The target, a TerB family tellurite resistance protein from Olleya: MSNSTNLQQQLYQNLGKLFYAIAMSDGVVENSEIEALKKAVHNLWNNSKDAVVMVDAFHWLNDDREYTSEQCFKSFTQFKKANQDLFSEEIKKKIKDTAIAIASSFAKTNKSELLLLAKLEIELNKD

The starting antibody Fv: VH: EVQLLESGGGLVQPGGSLRLSCAASGLTFSRAAMTWVRQAPGKGLEWVSGIIGRRNTTYYADSVKGRFTISRDNSKNTLYLQMNSLRAEDTAVYYCAKLDVAYNYLDYWGQGTLVTVSS VL: DIQMTQSPSSLSASVGDRVTITCRSSQGTSNYLAWYQQKPEKAPQSLIYANDELASGVPSRFSGSGSGTDFTLTISNLQPEDFATYYCQQHVLIRATFGGGTKVEIK

Here is the predicted structure of the unmutated complex.
Amino acid sequence: MSNSTNLQQQLYQNLGKLFYAIAMSDGVVENSEIEALKKAVHNLWNNSKDAVVMVDAFHWLNDDREYTSEQCFKSFTQFKKANQDLFSEEIKKKIKDTAIAIASSFAKTNKSELLLLAKLEIELNKD
Amino acid sequence: EVQLLESGGGLVQPGGSLRLSCAASGLTFSRAAMTWVRQAPGKGLEWVSGIIGRRNTTYYADSVKGRFTISRDNSKNTLYLQMNSLRAEDTAVYYCAKLDVAYNYLDYWGQGTLVTVSS
Amino acid sequence: DIQMTQSPSSLSASVGDRVTITCRSSQGTSNYLAWYQQKPEKAPQSLIYANDELASGVPSRFSGSGSGTDFTLTISNLQPEDFATYYCQQHVLIRATFGGGTKVEIK
Repeated sequence: MSNSTNLQQQLYQNLGKLFYAIAMSDGVVENSEIEALKKAVHNLWNNSKDAVVMVDAFHWLNDDREYTSEQCFKSFTQFKKANQDLFSEEIKKKIKDTAIAIASSFAKTNKSELLLLAKLEIELNKD
Repeated sequence: EVQLLESGGGLVQPGGSLRLSCAASGLTFSRAAMTWVRQAPGKGLEWVSGIIGRRNTTYYADSVKGRFTISRDNSKNTLYLQMNSLRAEDTAVYYCAKLDVAYNYLDYWGQGTLVTVSS
Repeated sequence: DIQMTQSPSSLSASVGDRVTITCRSSQGTSNYLAWYQQKPEKAPQSLIYANDELASGVPSRFSGSGSGTDFTLTISNLQPEDFATYYCQQHVLIRATFGGGTKVEIK
């Protein structure tokens, strides 16, 4: 029996915001990016009941479309700043691998995605 | 510019039913995350229910689960709360509110509609 | 489920005072802590979101702080229009939990 903690669910929800920010960076979310996230949840995040929250949060933002890539990235970085203890080296690696998978799911990674991947690398290396 | 207007409150007997409506404007309603929050007279705020996403995933407080049903009609930009098996403790002002899914707070609130459950 | 405990439940203060309201969560919380202001017979209004971000139009005498389980709303230079009840709130997914409220009365 496995229970997610409320803070762990908030982690996964905020990861969904991050991955949406990457996918939305040029204003268009491609189906290949959605599928890359789903695949990563299955393969890297163990397709657990709690990790599916990443996909749910991504879809909530994509359905809403009232938020920019920059707003969603900022929301993630605010969460990371407030909860640094949740970001183990293992978690950071999974985050980076998932972000790269999303950005690479199309034939070419655009400039906006490259910029966000660079910002993400810097953010995860703080403290 | 976002406006939320509740209606449908009134006096009802215990065990009765009532349907609340919330007319929304100034937002893309079919994509918004919407909630109901209630406040008993002289008491604090209590979250009741929420609906989110294109699949209309619904969530309920334990105190109302099985008795209340949240739904929406996107063609009318209207959120509903069907309240069945009403009890005296359901007496409250009912607010509809929009959830900001990026920052997880209720950024817009209606003015509320009063439901009184009394014999 | 998460329990949110606010203290004090009420307070009286003079114009110009600095008042502090606390909110404690039974479990660790994130950047989802929000504060709402509710004036008598009015709907609540957003005051602070993401622990310390001011909602639009909110005066800078309001500030939020805290992390983990302990959060604080501070009103510096209390004004007569700040007479209201204040609620903290957090979300898990779309489920919200509110604190019990703090009524601020102006002497």

Binder residues are marked VH or VL and numbered sequentially along each chain; unmarked residues belong to the target. All structures and outcomes here are computed, not measured in an experiment.

The site is mostly helical. The VH loops meet Trp60, Leu61, Asp63, Asp64 and the loop residue Tyr67, with CDR-H3 also reaching Lys17 and Ser75. VL lies along a polar stretch from Asn6 to Asn14 and touches Gln78 and Phe79. Each variant is made from, and compared with, the best design so far, called the baseline.

## Variant 1: VH V101K/N104E, VL E53Y

This variant comes out far behind in the prediction. In the baseline, VH Val101 packs against Leu61 and Tyr67, VH Asn104 hydrogen-bonds to Lys17, and VL Glu53 to Gln78. The variant cannot be placed reliably on the target. A lysine charge among hydrophobic neighbors is a plausible cost, though any of the changes could contribute.

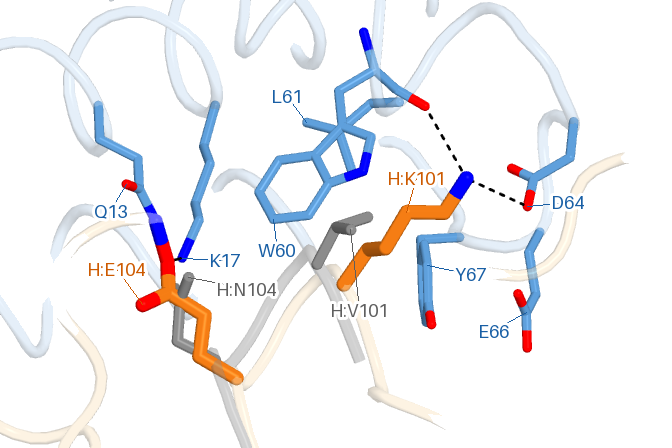
VH V101K/N104E near Lys17, Leu61 and Tyr67, with old side chains in gray, new ones in orange and target residues in blue. The close-ups each come from a single predicted structure, whose polar contacts are dashed; some don't hold up in repeat predictions, and the text doesn't count them.

## Variant 2: VL Q27T/Q90H

The pair is computed to be unfavorable. VL Gln27 and Gln90 hydrogen-bond to Asn6 and Gln10, respectively. The shorter VL Thr27 rests against Asn3 instead, and VL His90 only grazes Gln10. The long glutamine amides may suit this polar helix better.

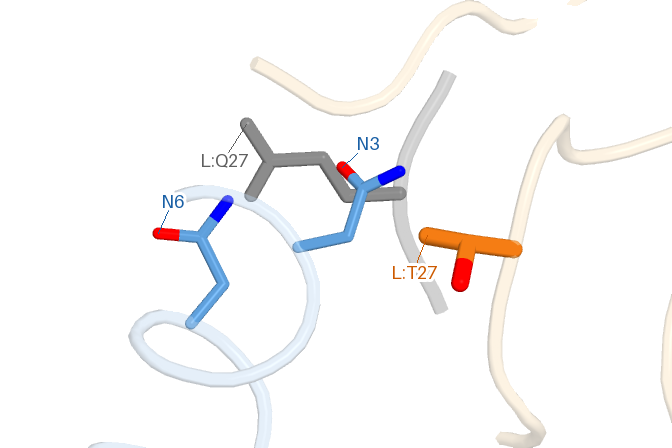
VL Q27T beside Asn3 and Asn6.

## Variant 3: VH T28D, VL N31G/E53G

These changes are predicted to be severely damaging, and no dependable binding mode emerges. VH Thr28 only brushes Glu66, but an aspartate there could repel it. The glycines remove the side chains of VL Asn31, which bonds to the Ser75 backbone and packs against Phe79, and VL Glu53, the partner of Gln78.

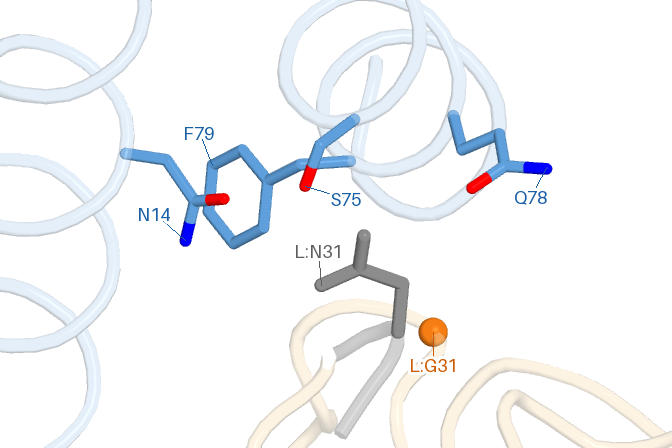
VL N31G with Asn14, Ser75, Gln78 and Phe79.

## Variant 4: VH D100N/A102L, VL H91F

The prediction puts this variant ahead, and it becomes the baseline. VH Ala102 packs only against Tyr67, whereas leucine also packs against Lys17, Gln71, Cys72 and Ser75. VH Asn100 adds a hydrogen bond to Tyr67. VL Phe91 loses the histidine's backbone bond to Gln10, and several other hydrogen bonds disappear. Fuller packing probably outweighs these losses, although no change is tested alone.

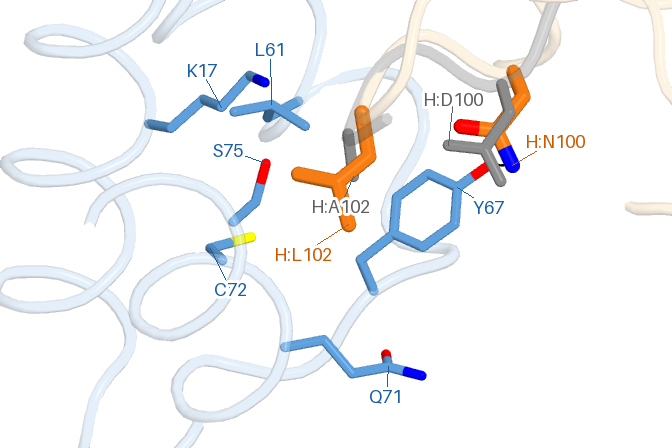
VH A102L/D100N among Lys17, Tyr67, Gln71, Cys72 and Ser75.

## Variant 5: VH L102I, VL T29D

The computed result is strongly unfavorable. VH Ile102 keeps most of the leucine's contacts, trading packing against Ser75 for a backbone bond to it. VL Asp29, like the threonine, touches the target only lightly. The contacts do not explain so large a drop; isoleucine's branching or a poorly solvated aspartate might.

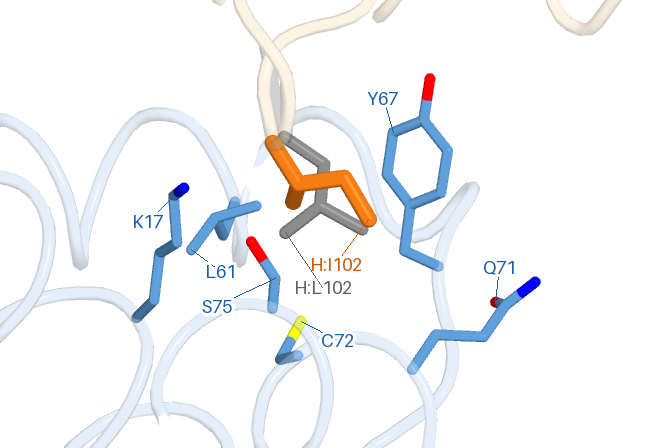
VH L102I with Lys17, Tyr67, Gln71, Cys72 and Ser75.

## Variant 6: VH L27N/L102S

Here the variant falls behind in the prediction. VH position 27 goes from no stable contact to skimming Glu66. VH Ser102 makes backbone bonds to Lys17 and Ser75 but, like the original alanine, packs only against Tyr67. Hydrogen bonds return at VH Val101 and Asn104 while that of VH Asn100 is lost, and the exchange apparently fails to offset the lost packing.

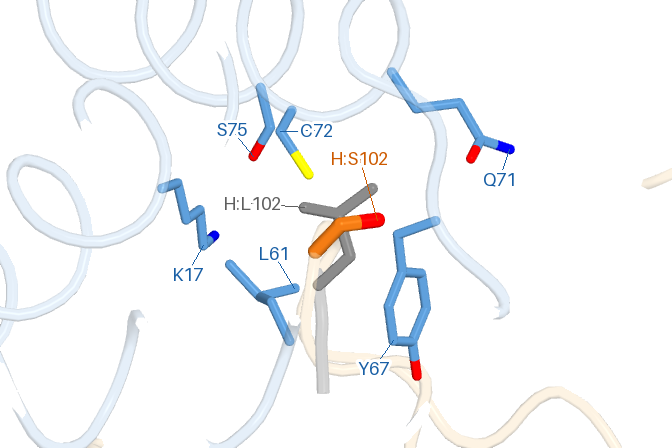
VH L102S with Lys17, Tyr67, Gln71, Cys72 and Ser75.

## Variant 7: VH L102Y/Y103N

This combination is predicted to be damaging. VH Tyr102 retains the leucine's contacts and adds a bond to the Gln71 backbone. VH Asn103, however, gives up the tyrosine's packing against Ser75 and Gln78 and its hydrogen bond to Gln78. VL Asn31 and Glu53 also lose their hold on Phe79 and Gln78, suggesting a wider disturbance along this helix.

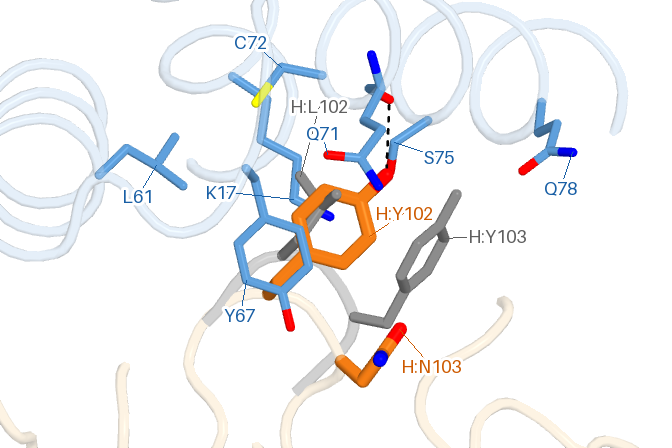
VH L102Y/Y103N near Tyr67, Gln71, Ser75 and Gln78.

## Variant 8: VH Y59D/Y103R

These changes are predicted to be tolerated, without gain, so the baseline stands. VH Asp59 loses a marginal contact with Trp60. VH Arg103 abandons Ser75 and Gln78 and just reaches Gln71, while VH Val101 and Leu102 gain contacts that may compensate. Losing VH Tyr103 therefore need not explain variant 7 by itself.

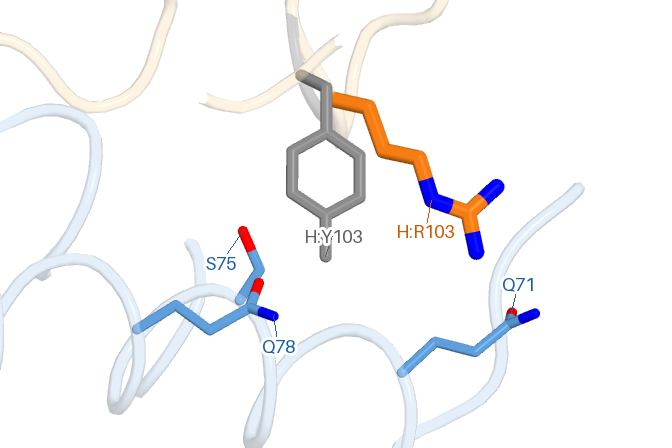
VH Y103R with Gln71, Ser75 and Gln78.

## Variant 9: VH G53R, VL G28Q

Replacing these glycines is computed to be unfavorable. VH Arg53 turns a faint contact with Asp63 into a salt bridge, and VL Gln28 keeps the backbone bond to Asn6, although VL Val92 loses its packing there. The contacts offer little explanation. Either loop may need the backbone conformations that glycine allows.

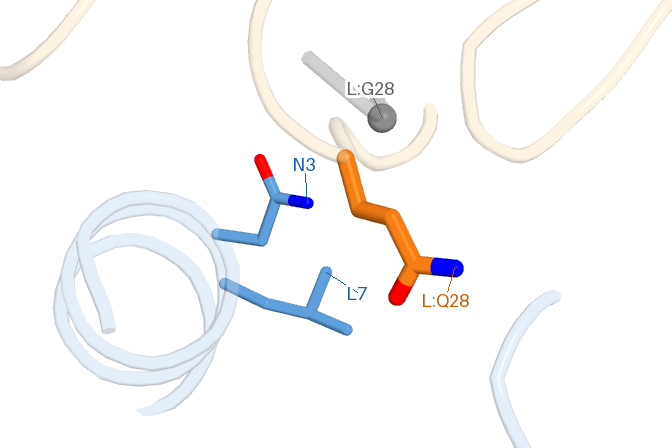
VL G28Q beside Asn3 and Leu7.

## Variant 10: VH R55Y, VL T29M

The variant comes out level in the prediction and is not kept. VH Tyr55 loses the arginine's packing against His59, and VL Met29 remains at the fringe of Leu7 and Gln10. Neither position seems to contribute much directly.

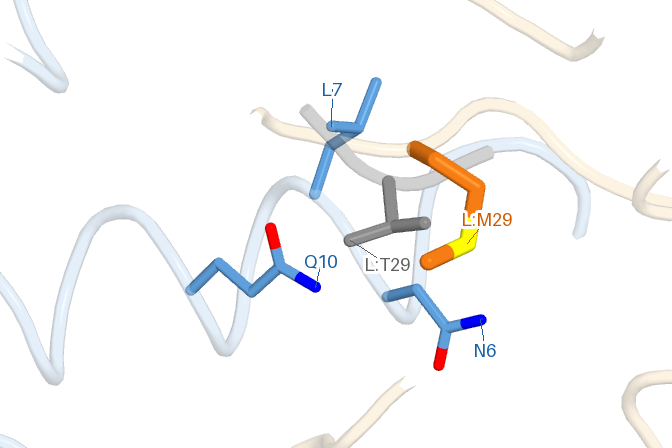
VL T29M with Asn6, Leu7 and Gln10.

## Variant 11: VH T57E/V101I

This pair is predicted to be advantageous and forms the new baseline. VH Thr57 has no stable contact, but the longer glutamate hydrogen-bonds to Trp60, presumably at the indole NH. VH Val101 packs against Asp64 and Tyr67 in the preceding baseline, and isoleucine's extra carbon extends this to Trp60 and Leu61. Both changes engage Trp60, and either may supply the gain.

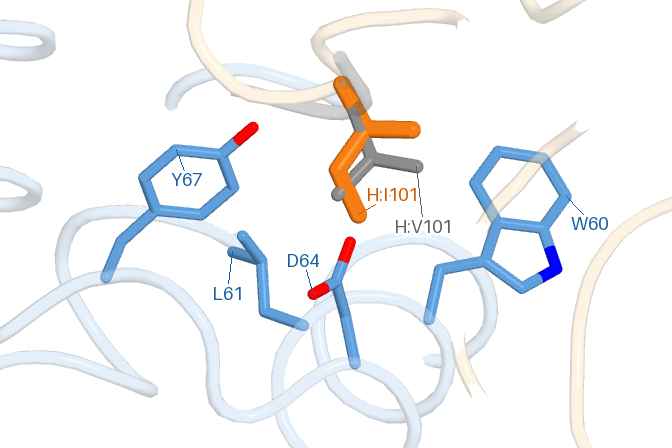
VH V101I among Trp60, Leu61, Asp64 and Tyr67.

## Variant 12: VH R54V, VL Y32E

The changes are computed to be favorable, and both are carried forward. VH Val54 gives up the arginine's salt bridge to Asp63 but keeps the backbone bond and packing. VL Glu32 loses the tyrosine's contacts with Ser75 and Phe79, retains a hydrogen bond to Asn14, and replaces the one to Lys17 with a salt bridge. That charge pairing is a plausible source of the gain.

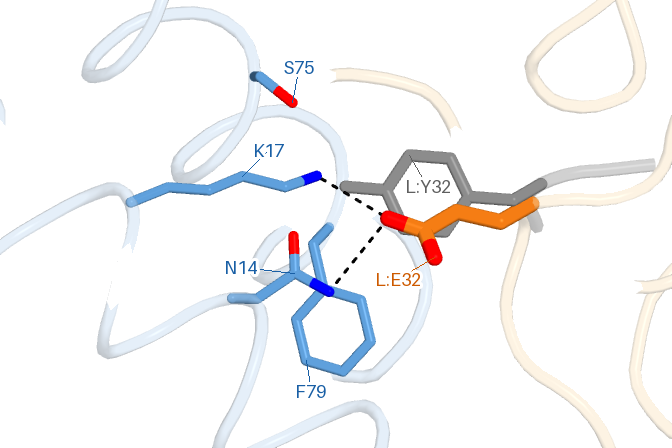
VL Y32E with Asn14, Lys17, Ser75 and Phe79.

## Variant 13: VH A32L, VL S30A

The prediction is essentially unchanged, and the baseline stays. VH Leu32, like the alanine, remains peripheral. VL Ala30 loses the serine's side-chain bond to Gln10 but keeps the backbone bond and the packing against Gln10 and Phe79. A new bond from VL Thr29 to Gln10 may make up the difference.

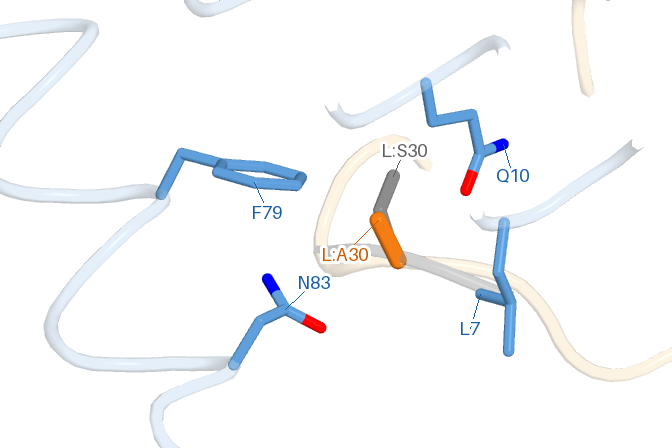
VL S30A with Leu7, Gln10, Phe79 and Asn83.

## Variant 14: VH E57W/Y59V, VL E32P

This variant finishes far behind in the prediction. VH Trp57 packs against Asp56 and Trp60 but lacks the glutamate's hydrogen bond, and VH Val59 loses a slight contact with Trp60. VL Pro32 engages neither Asn14 nor Lys17 and may distort its loop, since proline restricts the backbone. VH Arg31, Leu102 and Tyr103 also lose contacts, so the damage appears to spread.

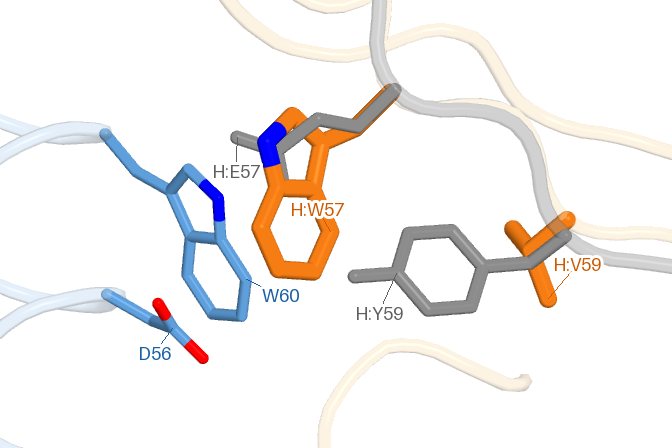
VH E57W/Y59V beside Asp56 and Trp60.

## What the target wants from a binder

The best design is variant 12, which carries VH R54V/T57E/D100N/V101I/A102L and VL Y32E/H91F. It comes out far ahead of the start in the prediction, with a confidently modelled interface.

Its sequence: VH: EVQLLESGGGLVQPGGSLRLSCAASGLTFSRAAMTWVRQAPGKGLEWVSGIIGVRNETYYADSVKGRFTISRDNSKNTLYLQMNSLRAEDTAVYYCAKLNILYNYLDYWGQGTLVTVSS VL: DIQMTQSPSSLSASVGDRVTITCRSSQGTSNELAWYQQKPEKAPQSLIYANDELASGVPSRFSGSGSGTDFTLTISNLQPEDFATYYCQQFVLIRATFGGGTKVEIK

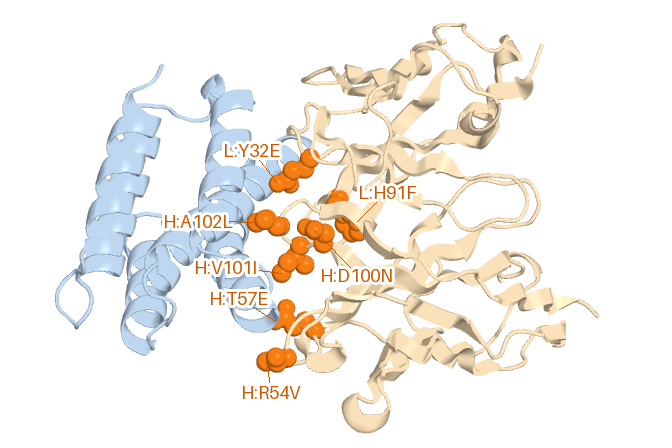
The final complex, with the target in pale blue, the binder in pale orange and side chains that differ from the start as orange spheres.

Because the changes come in groups, preferences at single positions are inferences. The predictions favor a hydrophobic center in CDR-H3: isoleucine at VH 101 against Trp60, Leu61 and Tyr67, and leucine at VH 102 between Lys17, Tyr67 and the helix from Gln71 to Ser75. Shape seems to matter as well as size, since variants with isoleucine, serine or tyrosine at VH 102 all fall behind.

Around this center, the predictions favor well-placed polar partners: VH Asn100 for Tyr67, VH Glu57 for Trp60, and VL Glu32 for Asn14 and Lys17. The best design also keeps VH Arg31 against Asp63 and Asp64, VL Gln27 against Asn6, and VL Glu53 against Gln78. A salt bridge to Asp63 appears unnecessary, and VH 55, VH 103 and VL 30 allow some variation.

The predictions disfavor variants that put lysine at VH 101, aspartate at VH 28 or VL 29, or proline at VL 32, as well as those that replace VL Glu53, the glutamine pair at VL 27 and 90, or the glycine pair at VH 53 and VL 28.